# Tuning an antibody Fv against a bacterial MaoC-like protein

The target, a bacterial MaoC-like domain-containing protein: MGRYFEEFNTGDVIESPSRVVTAEDIDTFVRLTGDNNRLHTDDAFAQSQGFPRRIAHGALVLSVATGLAWQTGILEDTTRAFRGITDWKFTLPVHPGDAIRIRGTITELKAYPRMKSGAVSIGLTVLNDAGQIVCTGSLNMLMAMRPAV

The starting antibody Fv: VH: EVQLVESGGGLVQPGGSLRLSCVASGLNFEKSLMSWVRQAPGKGLEWVSAIIIASGYTYYSDSVKGRFTISRDSSMNTLYLQMDSLRVEDTAVYFCARVANYEDGVDSDGSNAILYWGQGTLVTVSS VL: QSVVTQPPSVSAAPGQKVTISCSGGSFGFGFQGVSWYQQLPGTAPKLLIYDNNKRLSGIPDRFSGSKSGTSATLDITGLQTGDEADYYCGTFDGISYRNVFGGGTKLTVL

Here is the predicted structure of the unmutated complex.
Amino acid sequence: MGRYFEEFNTGDVIESPSRVVTAEDIDTFVRLTGDNNRLHTDDAFAQSQGFPRRIAHGALVLSVATGLAWQTGILEDTTRAFRGITDWKFTLPVHPGDAIRIRGTITELKAYPRMKSGAVSIGLTVLNDAGQIVCTGSLNMLMAMRPAV
Amino acid sequence: EVQLVESGGGLVQPGGSLRLSCVASGLNFEKSLMSWVRQAPGKGLEWVSAIIIASGYTYYSDSVKGRFTISRDSSMNTLYLQMDSLRVEDTAVYFCARVANYEDGVDSDGSNAILYWGQGTLVTVSS
Amino acid sequence: QSVVTQPPSVSAAPGQKVTISCSGGSFGFGFQGVSWYQQLPGTAPKLLIYDNNKRLSGIPDRFSGSKSGTSATLDITGLQTGDEADYYCGTFDGISYRNVFGGGTKLTVL
């Protein structure tokens, strides 16, 4: 079950499982989005640009991170809206076969009782399987308040 | 306490081979980016190679690519560097190194500094 | 591939301040931070500063780092004879997945 707004506390730490980003994930994201940049589709091209091999789209890593946030269970059936993303930085590439996970910290809470909702900001750190930061940023969520009896 | 202990250095002739080992303790070896950094006598630091222990993916400097092989044995918490076709310019102290990660409490936006260093093992390539 | 430049040497008297510079074209992909290492004679390098200006636990506050654009500095105040060492700046190149080091600066305390 997800959390209602009243169940979040600033400083709460949320951890996800790891997820391998596969070559098939990248190829699917190419088909889905049409982003055919050769850095994502062609190992030889990526190597010519100084990368060891092709890399996942930054947007794919972001998308996987939001999925990992959902997999923590805190957002299930209690999310009113995904309002935005702030200060996302992509600091390391993710290659096919790399695993990523998230560590979330609740950084800001603001009640909107008239809307029976509250704004929750989740600061995310996305980590690879060597514990290195691959990106950081905030998810800005609107969460439901507990239903009135 | 984290310790990185290198061994396997020595004197070898040009064209020869040598295998370095580094035993790691006090850290999560499986969740590590491990590397070798060398220092020729009287010279600066030179990055040689790295490996992501979990995946086994490897990285090499251009100066050693095709001649050196980095590898690991996770069950023994041991990093290796197989050095083949050695040249006089490979003469150096070789340091085992571990890049800082989030769990070390070195909280950064991807600085990826080298936090842990071994004592070094000397490789001398001379005829 | 990136070249990082440091002056080969600096010197100052005990109690004084010294500034060691580090400059280069690119410090890696994205916002990769600058690190600083101290290497005392006959020893392995030791991390002092990471992420431009963050001191590793146990490092005295008389060591401080900063970064502006493609340049970085290490300031050492209240110099002590035990600070005499080689100092290296470094960064991580997120494209090629390698650590890059400057050429090193020998600090002499007179």

The site consists mostly of loops and strands, including G50 to R53, F90 to D98, R101, R103 and T125 to I133. Binder residues carry the prefix H: or L: for the heavy or light chain, and target residues have none. Numbering is sequential along each chain.

All structures and binding effects here come from computer prediction, not from laboratory measurement. Each step is made on, and compared with, the best design so far, called the reference.

## H:S32->T

What does an extra methyl group do in CDR-H1? Predicted binding is improved, and H:S32->T enters the reference. Serine and threonine both only graze D129 and A130, while L:Y97 loses its hydrogen bond to N128, so the contacts do not explain the gain.

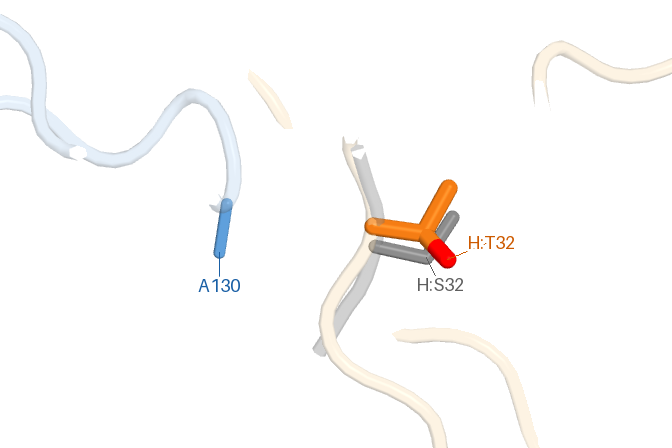
H:S32->T beside A130, with the old side chain in gray, the new one in orange and the target in blue. Each close-up shows one of several predicted models, with close polar atoms joined by dashes; the text counts only contacts that most of the models share.

## H:G110->P

What if a flexible glycine in CDR-H3 becomes proline? Predicted binding is essentially unchanged, and the reference stands. The glycine's faint touch on I133 disappears, apparently at little cost.

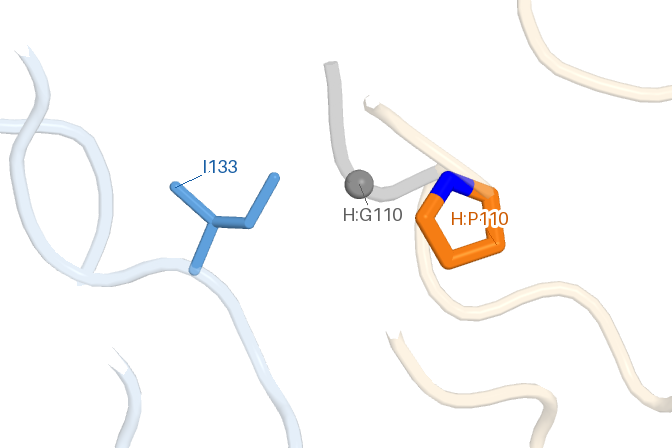
H:G110->P with target residue I133.

## H:N101->V/L:F92->L

How do aliphatic replacements fare in CDR-H3 and CDR-L3? The predicted effect is strongly negative, and the pair is dropped. H:N101 lies against G131 and L:F92 against L92 in the reference, but the variant cannot be placed on the target with confidence. Either substitution, or both, could be responsible.

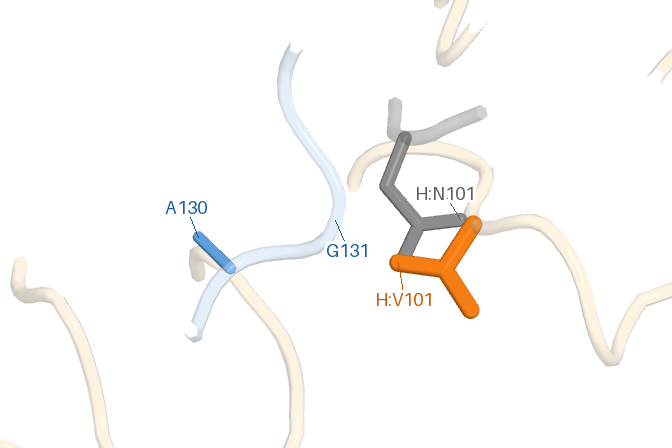
H:N101->V with A130 and G131.

## H:Y59->N

Can asparagine stand in for this CDR-H2 tyrosine? The variant is predicted to bind far more weakly and is set aside. The tyrosine rests on P52 and hydrogen-bonds to R53, whereas asparagine, probably too short, holds no stable contact. Neighboring H:Y57 also shifts from R53 and G97 toward P52.

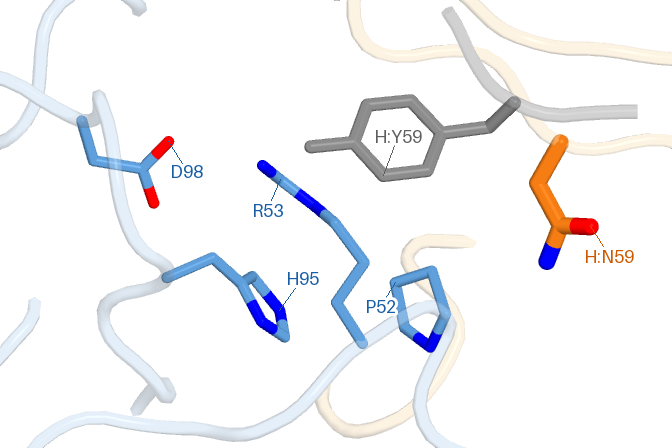
H:Y59->N with P52, R53, H95 and D98.

## H:N101->S/L:G94->A

What about a smaller residue in CDR-H3 and a slightly larger one in CDR-L3? The pair is predicted to boost binding and joins the reference. Serine keeps asparagine's contact with G131. Alanine, like glycine, brushes L92 and P93, and adds a light touch on T91. Elsewhere, H:I52 settles against D129. The fit may be snugger, though neither substitution can be credited alone.

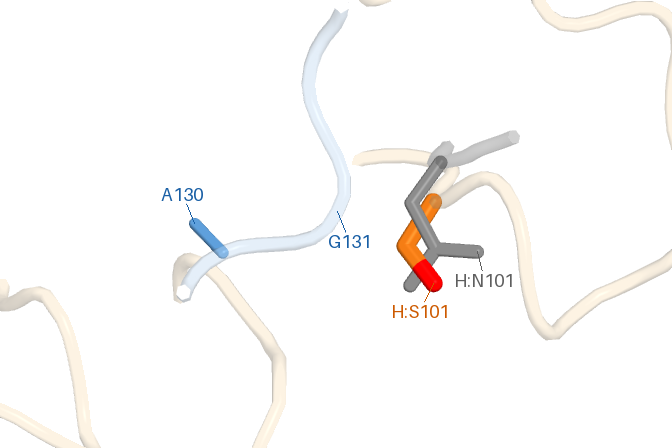
H:N101->S with A130 and G131.

## H:Y57->L/L:S96->G

What happens when side chains shrink in CDR-H2 and CDR-L3? The predicted effect is positive, and both substitutions are carried forward.

Leucine meets D98, where tyrosine lay against R53 and G97. R53 now hydrogen-bonds to the H:T58 backbone and leans on H:Y59, while H:I52 reaches A130. L:96 skims G50 and P52 before and after. Removing the ring may let R53 nestle against CDR-H2, but the glycine could also contribute.

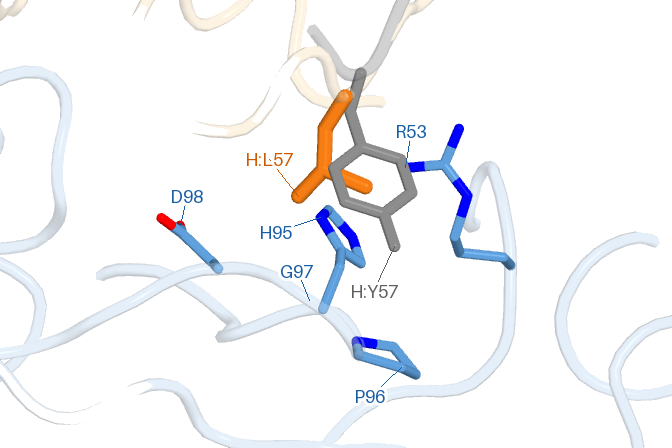
H:Y57->L with R53, H95, P96, G97 and D98.

## H:Y102->F/H:S108->T

What follows from removing a hydroxyl and adding a methyl in CDR-H3? Predicted binding stays about level, so neither is kept. Phenylalanine loses tyrosine's hydrogen bond to R103 but still sits against R103, T125, L127 and I133, with its backbone bonded to G131. H:108 remains at the fringe of I133. The hydroxyl therefore looks dispensable.

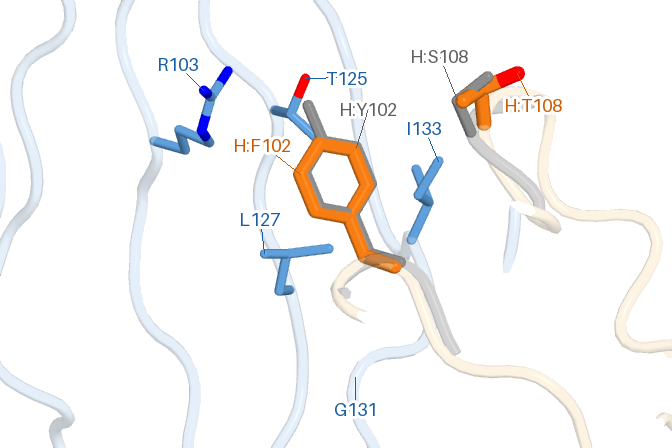
H:Y102->F/H:S108->T with R103, T125, L127, G131 and I133.

## H:I52->P/H:N112->R

How does proline in CDR-H2 combine with arginine in CDR-H3? Predicted binding is sharply reduced, and the reference is retained.

Arginine preserves asparagine's contact and hydrogen bond with Q132, and also reaches L92 and the I133 backbone. Proline, however, gives up isoleucine's hold on D129 and A130, only grazing the latter. H:I53 moves onto those residues, while H:A54, H:L57 and H:T58 lose their contacts. A distorted CDR-H2 is a plausible cause, although the arginine cannot be cleared.

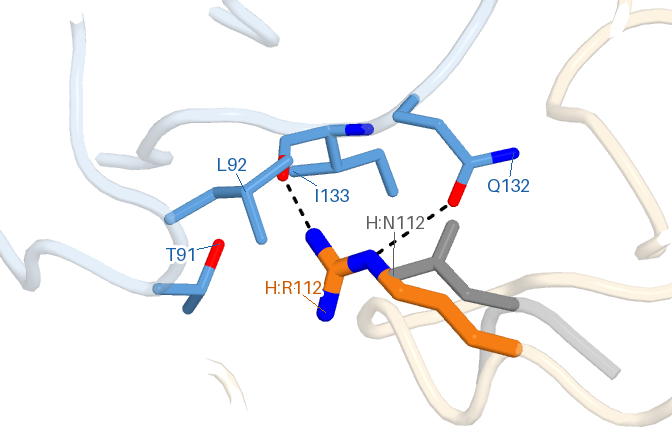
H:N112->R with T91, L92, Q132 and I133.

## H:E30->R/H:D107->V

Does replacing acidic residues in CDR-H1 and CDR-H3 matter? The predicted effect is neutral, and the pair is not adopted. Arginine, like glutamate, only skirts D129, and valine loses aspartate's slight contact with I133. These positions seem too peripheral for charge to matter much.

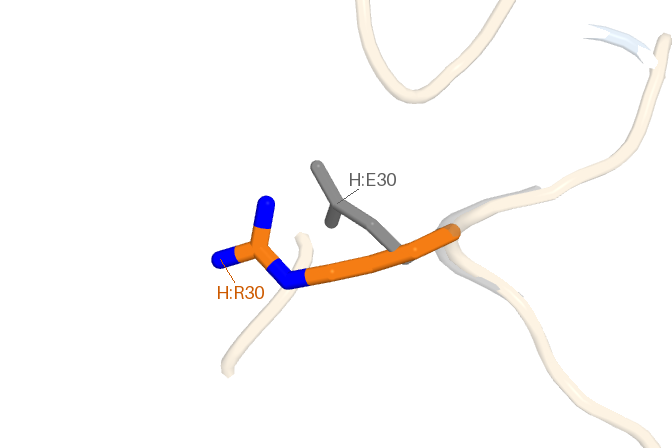
A close-up of H:E30->R, with no target residue near enough to be drawn.

## H:S108->F/L:F31->K

What if CDR-H3 gains an aromatic ring while CDR-L1 trades one for lysine? Predicted binding hardly moves, and the reference stays. Before and after, H:108 only brushes I133 and L:31 only brushes F90. H:S101 slips off G131 without an evident penalty.

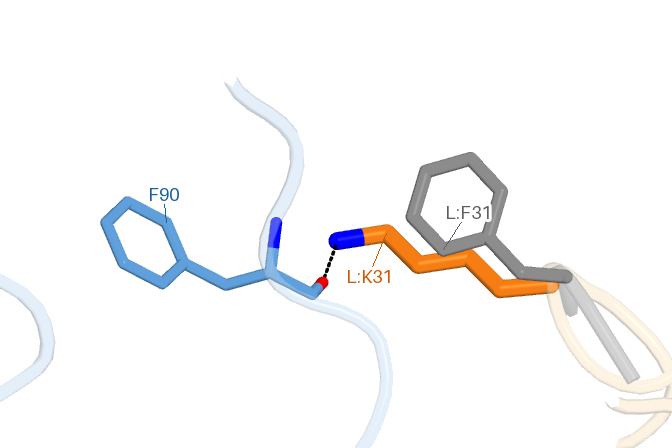
L:F31->K with target residue F90.

## H:S108->V

And valine alone at H:108? Predicted binding is about the same, so serine remains. Valine makes no lasting contact where serine grazed I133, suggesting that this position contributes little.

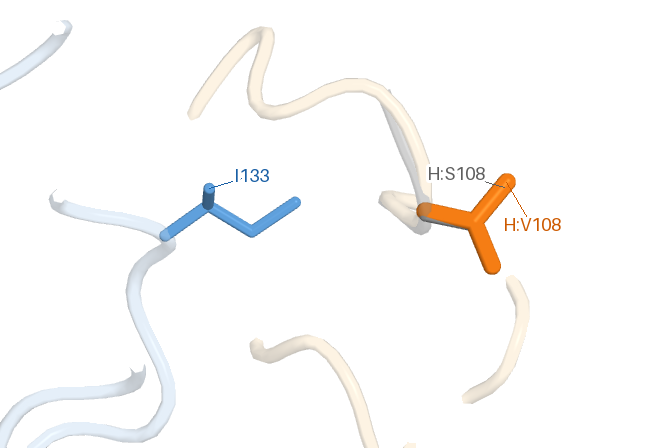
H:S108->V with target residue I133.

## H:Y59->F/L:A94->Y

What comes of removing a hydroxyl in CDR-H2 and adding a tyrosine in CDR-L3? The pair is predicted to diminish binding greatly and is discarded.

By now H:Y59 lies against P52, R53 and H95 and hydrogen-bonds to the latter two. Phenylalanine keeps only the packing with P52 and H95. The new tyrosine presses on F51, T91, L92 and P93, far more contact than alanine made, but H:I52 leaves D129 and A130. Lost hydrogen bonds, a bulky ring displacing the binder, or both may be at work.

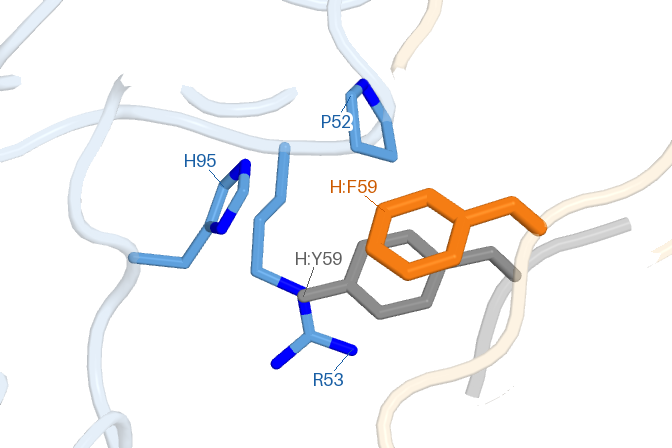
H:Y59->F with P52, R53 and H95.

## L:Y97->T

Can threonine replace this CDR-L3 tyrosine? The predicted effect is heavily negative, and tyrosine stays. It spans L92, H95 and Q132 and hydrogen-bonds to Q132, whereas the variant has no reliably modelled binding position. Threonine has a hydroxyl too, but presumably lacks the reach and surface to bridge these residues.

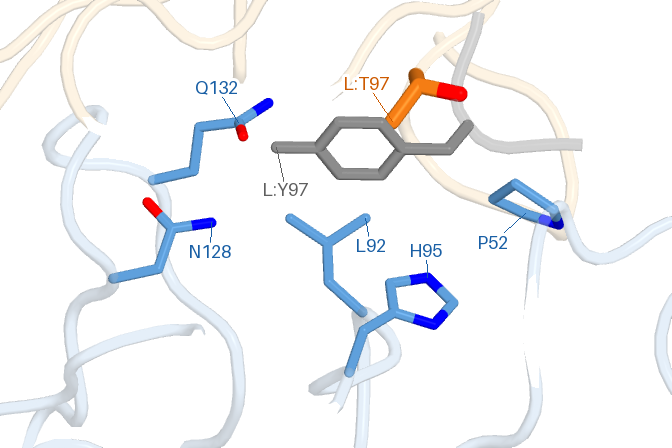
L:Y97->T with P52, L92, H95, N128 and Q132.

## H:Y59->L

How does leucine do at H:59? This design is predicted to bind more weakly and is not kept. Leucine still covers P52 but loses tyrosine's packing and hydrogen bonds with R53 and H95. H:I52 and H:L57 lose their contacts too. Hydrophobic bulk seems to do only part of the tyrosine's job.

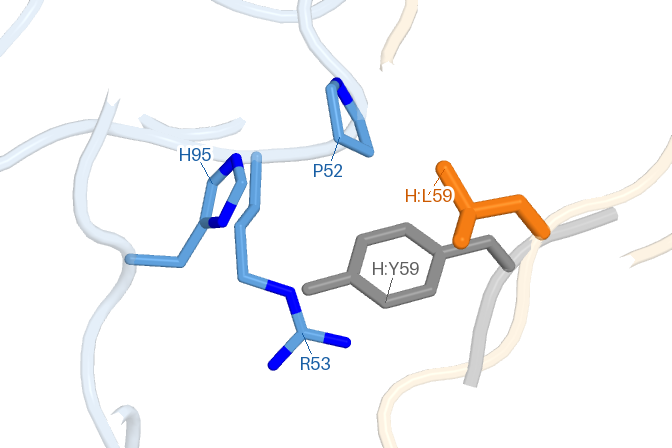
H:Y59->L with P52, R53 and H95.

## H:Y59->D/H:E103->K

What about adding a negative charge in CDR-H2 and reversing one in CDR-H3? Predicted binding is greatly reduced, leaving the reference in place. Aspartate keeps only tyrosine's contact with P52, forming no salt bridge to R53. Lysine forfeits glutamate's salt bridge with R101, which would tend to repel it, and merely grazes E15. Both losses could contribute.

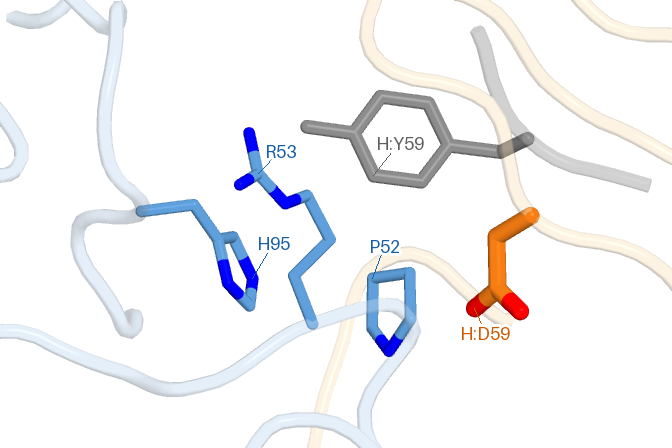
H:Y59->D with P52, R53 and H95.

## L:I95->G

What if this CDR-L3 side chain is removed altogether? The predicted effect is strongly negative, so isoleucine is retained. It sits against G50 and F51, while glycine only skims them and P52. The H:T58 and H:Y59 contacts with R53 also suffer, as does the H:Y59 hydrogen bond to H95. Isoleucine may steady this loop for the heavy chain as well.

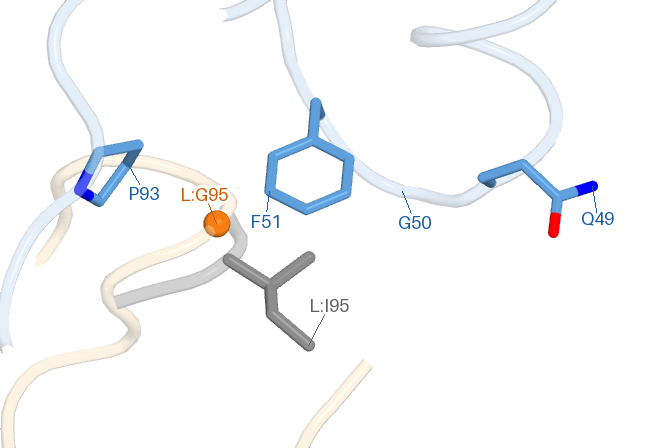
L:I95->G with Q49, G50, F51 and P93.

## The resulting design

The best design carries H:S32->T/H:Y57->L/H:N101->S/L:G94->A/L:S96->G. It is predicted to bind far more tightly than the starting Fv, with a confidently modelled interface.

Its sequence: VH: EVQLVESGGGLVQPGGSLRLSCVASGLNFEKTLMSWVRQAPGKGLEWVSAIIIASGLTYYSDSVKGRFTISRDSSMNTLYLQMDSLRVEDTAVYFCARVASYEDGVDSDGSNAILYWGQGTLVTVSS VL: QSVVTQPPSVSAAPGQKVTISCSGGSFGFGFQGVSWYQQLPGTAPKLLIYDNNKRLSGIPDRFSGSKSGTSATLDITGLQTGDEADYYCGTFDAIGYRNVFGGGTKLTVL

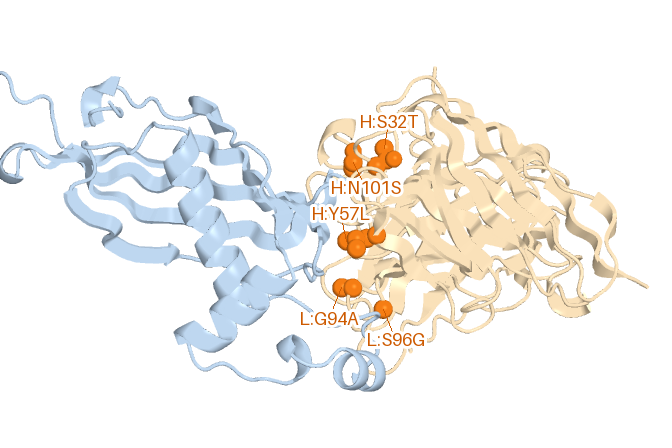
The final complex, with the target in pale blue, the binder in pale orange and the side chains that differ from the start as orange spheres.

## What this target wants

The predictions favor tyrosine at H:59 for P52, R53 and H95, tyrosine at L:97 to bridge L92, H95 and Q132, and a hydrophobic side chain like isoleucine at L:95 against G50 and F51. Single substitutions support each of these.

Paired substitutions give less certain guidance. They suggest keeping an aromatic ring at H:102 over L127 and I133, an acid at H:103 facing R101, isoleucine at H:52 by D129 and A130, asparagine at H:112 by Q132, and phenylalanine at L:92 against L92. They also favor leucine at H:57 with glycine at L:96, and serine at H:101 with alanine at L:94. Threonine is preferred to serine at H:32, for unclear reasons.

The substitutions tried at H:30, H:107, H:108, H:110 and L:31 make little predicted difference. The predictions argue against shrinking H:59, L:95 or L:97, and against gaining contacts in one spot while CDR-H2 loses its grip.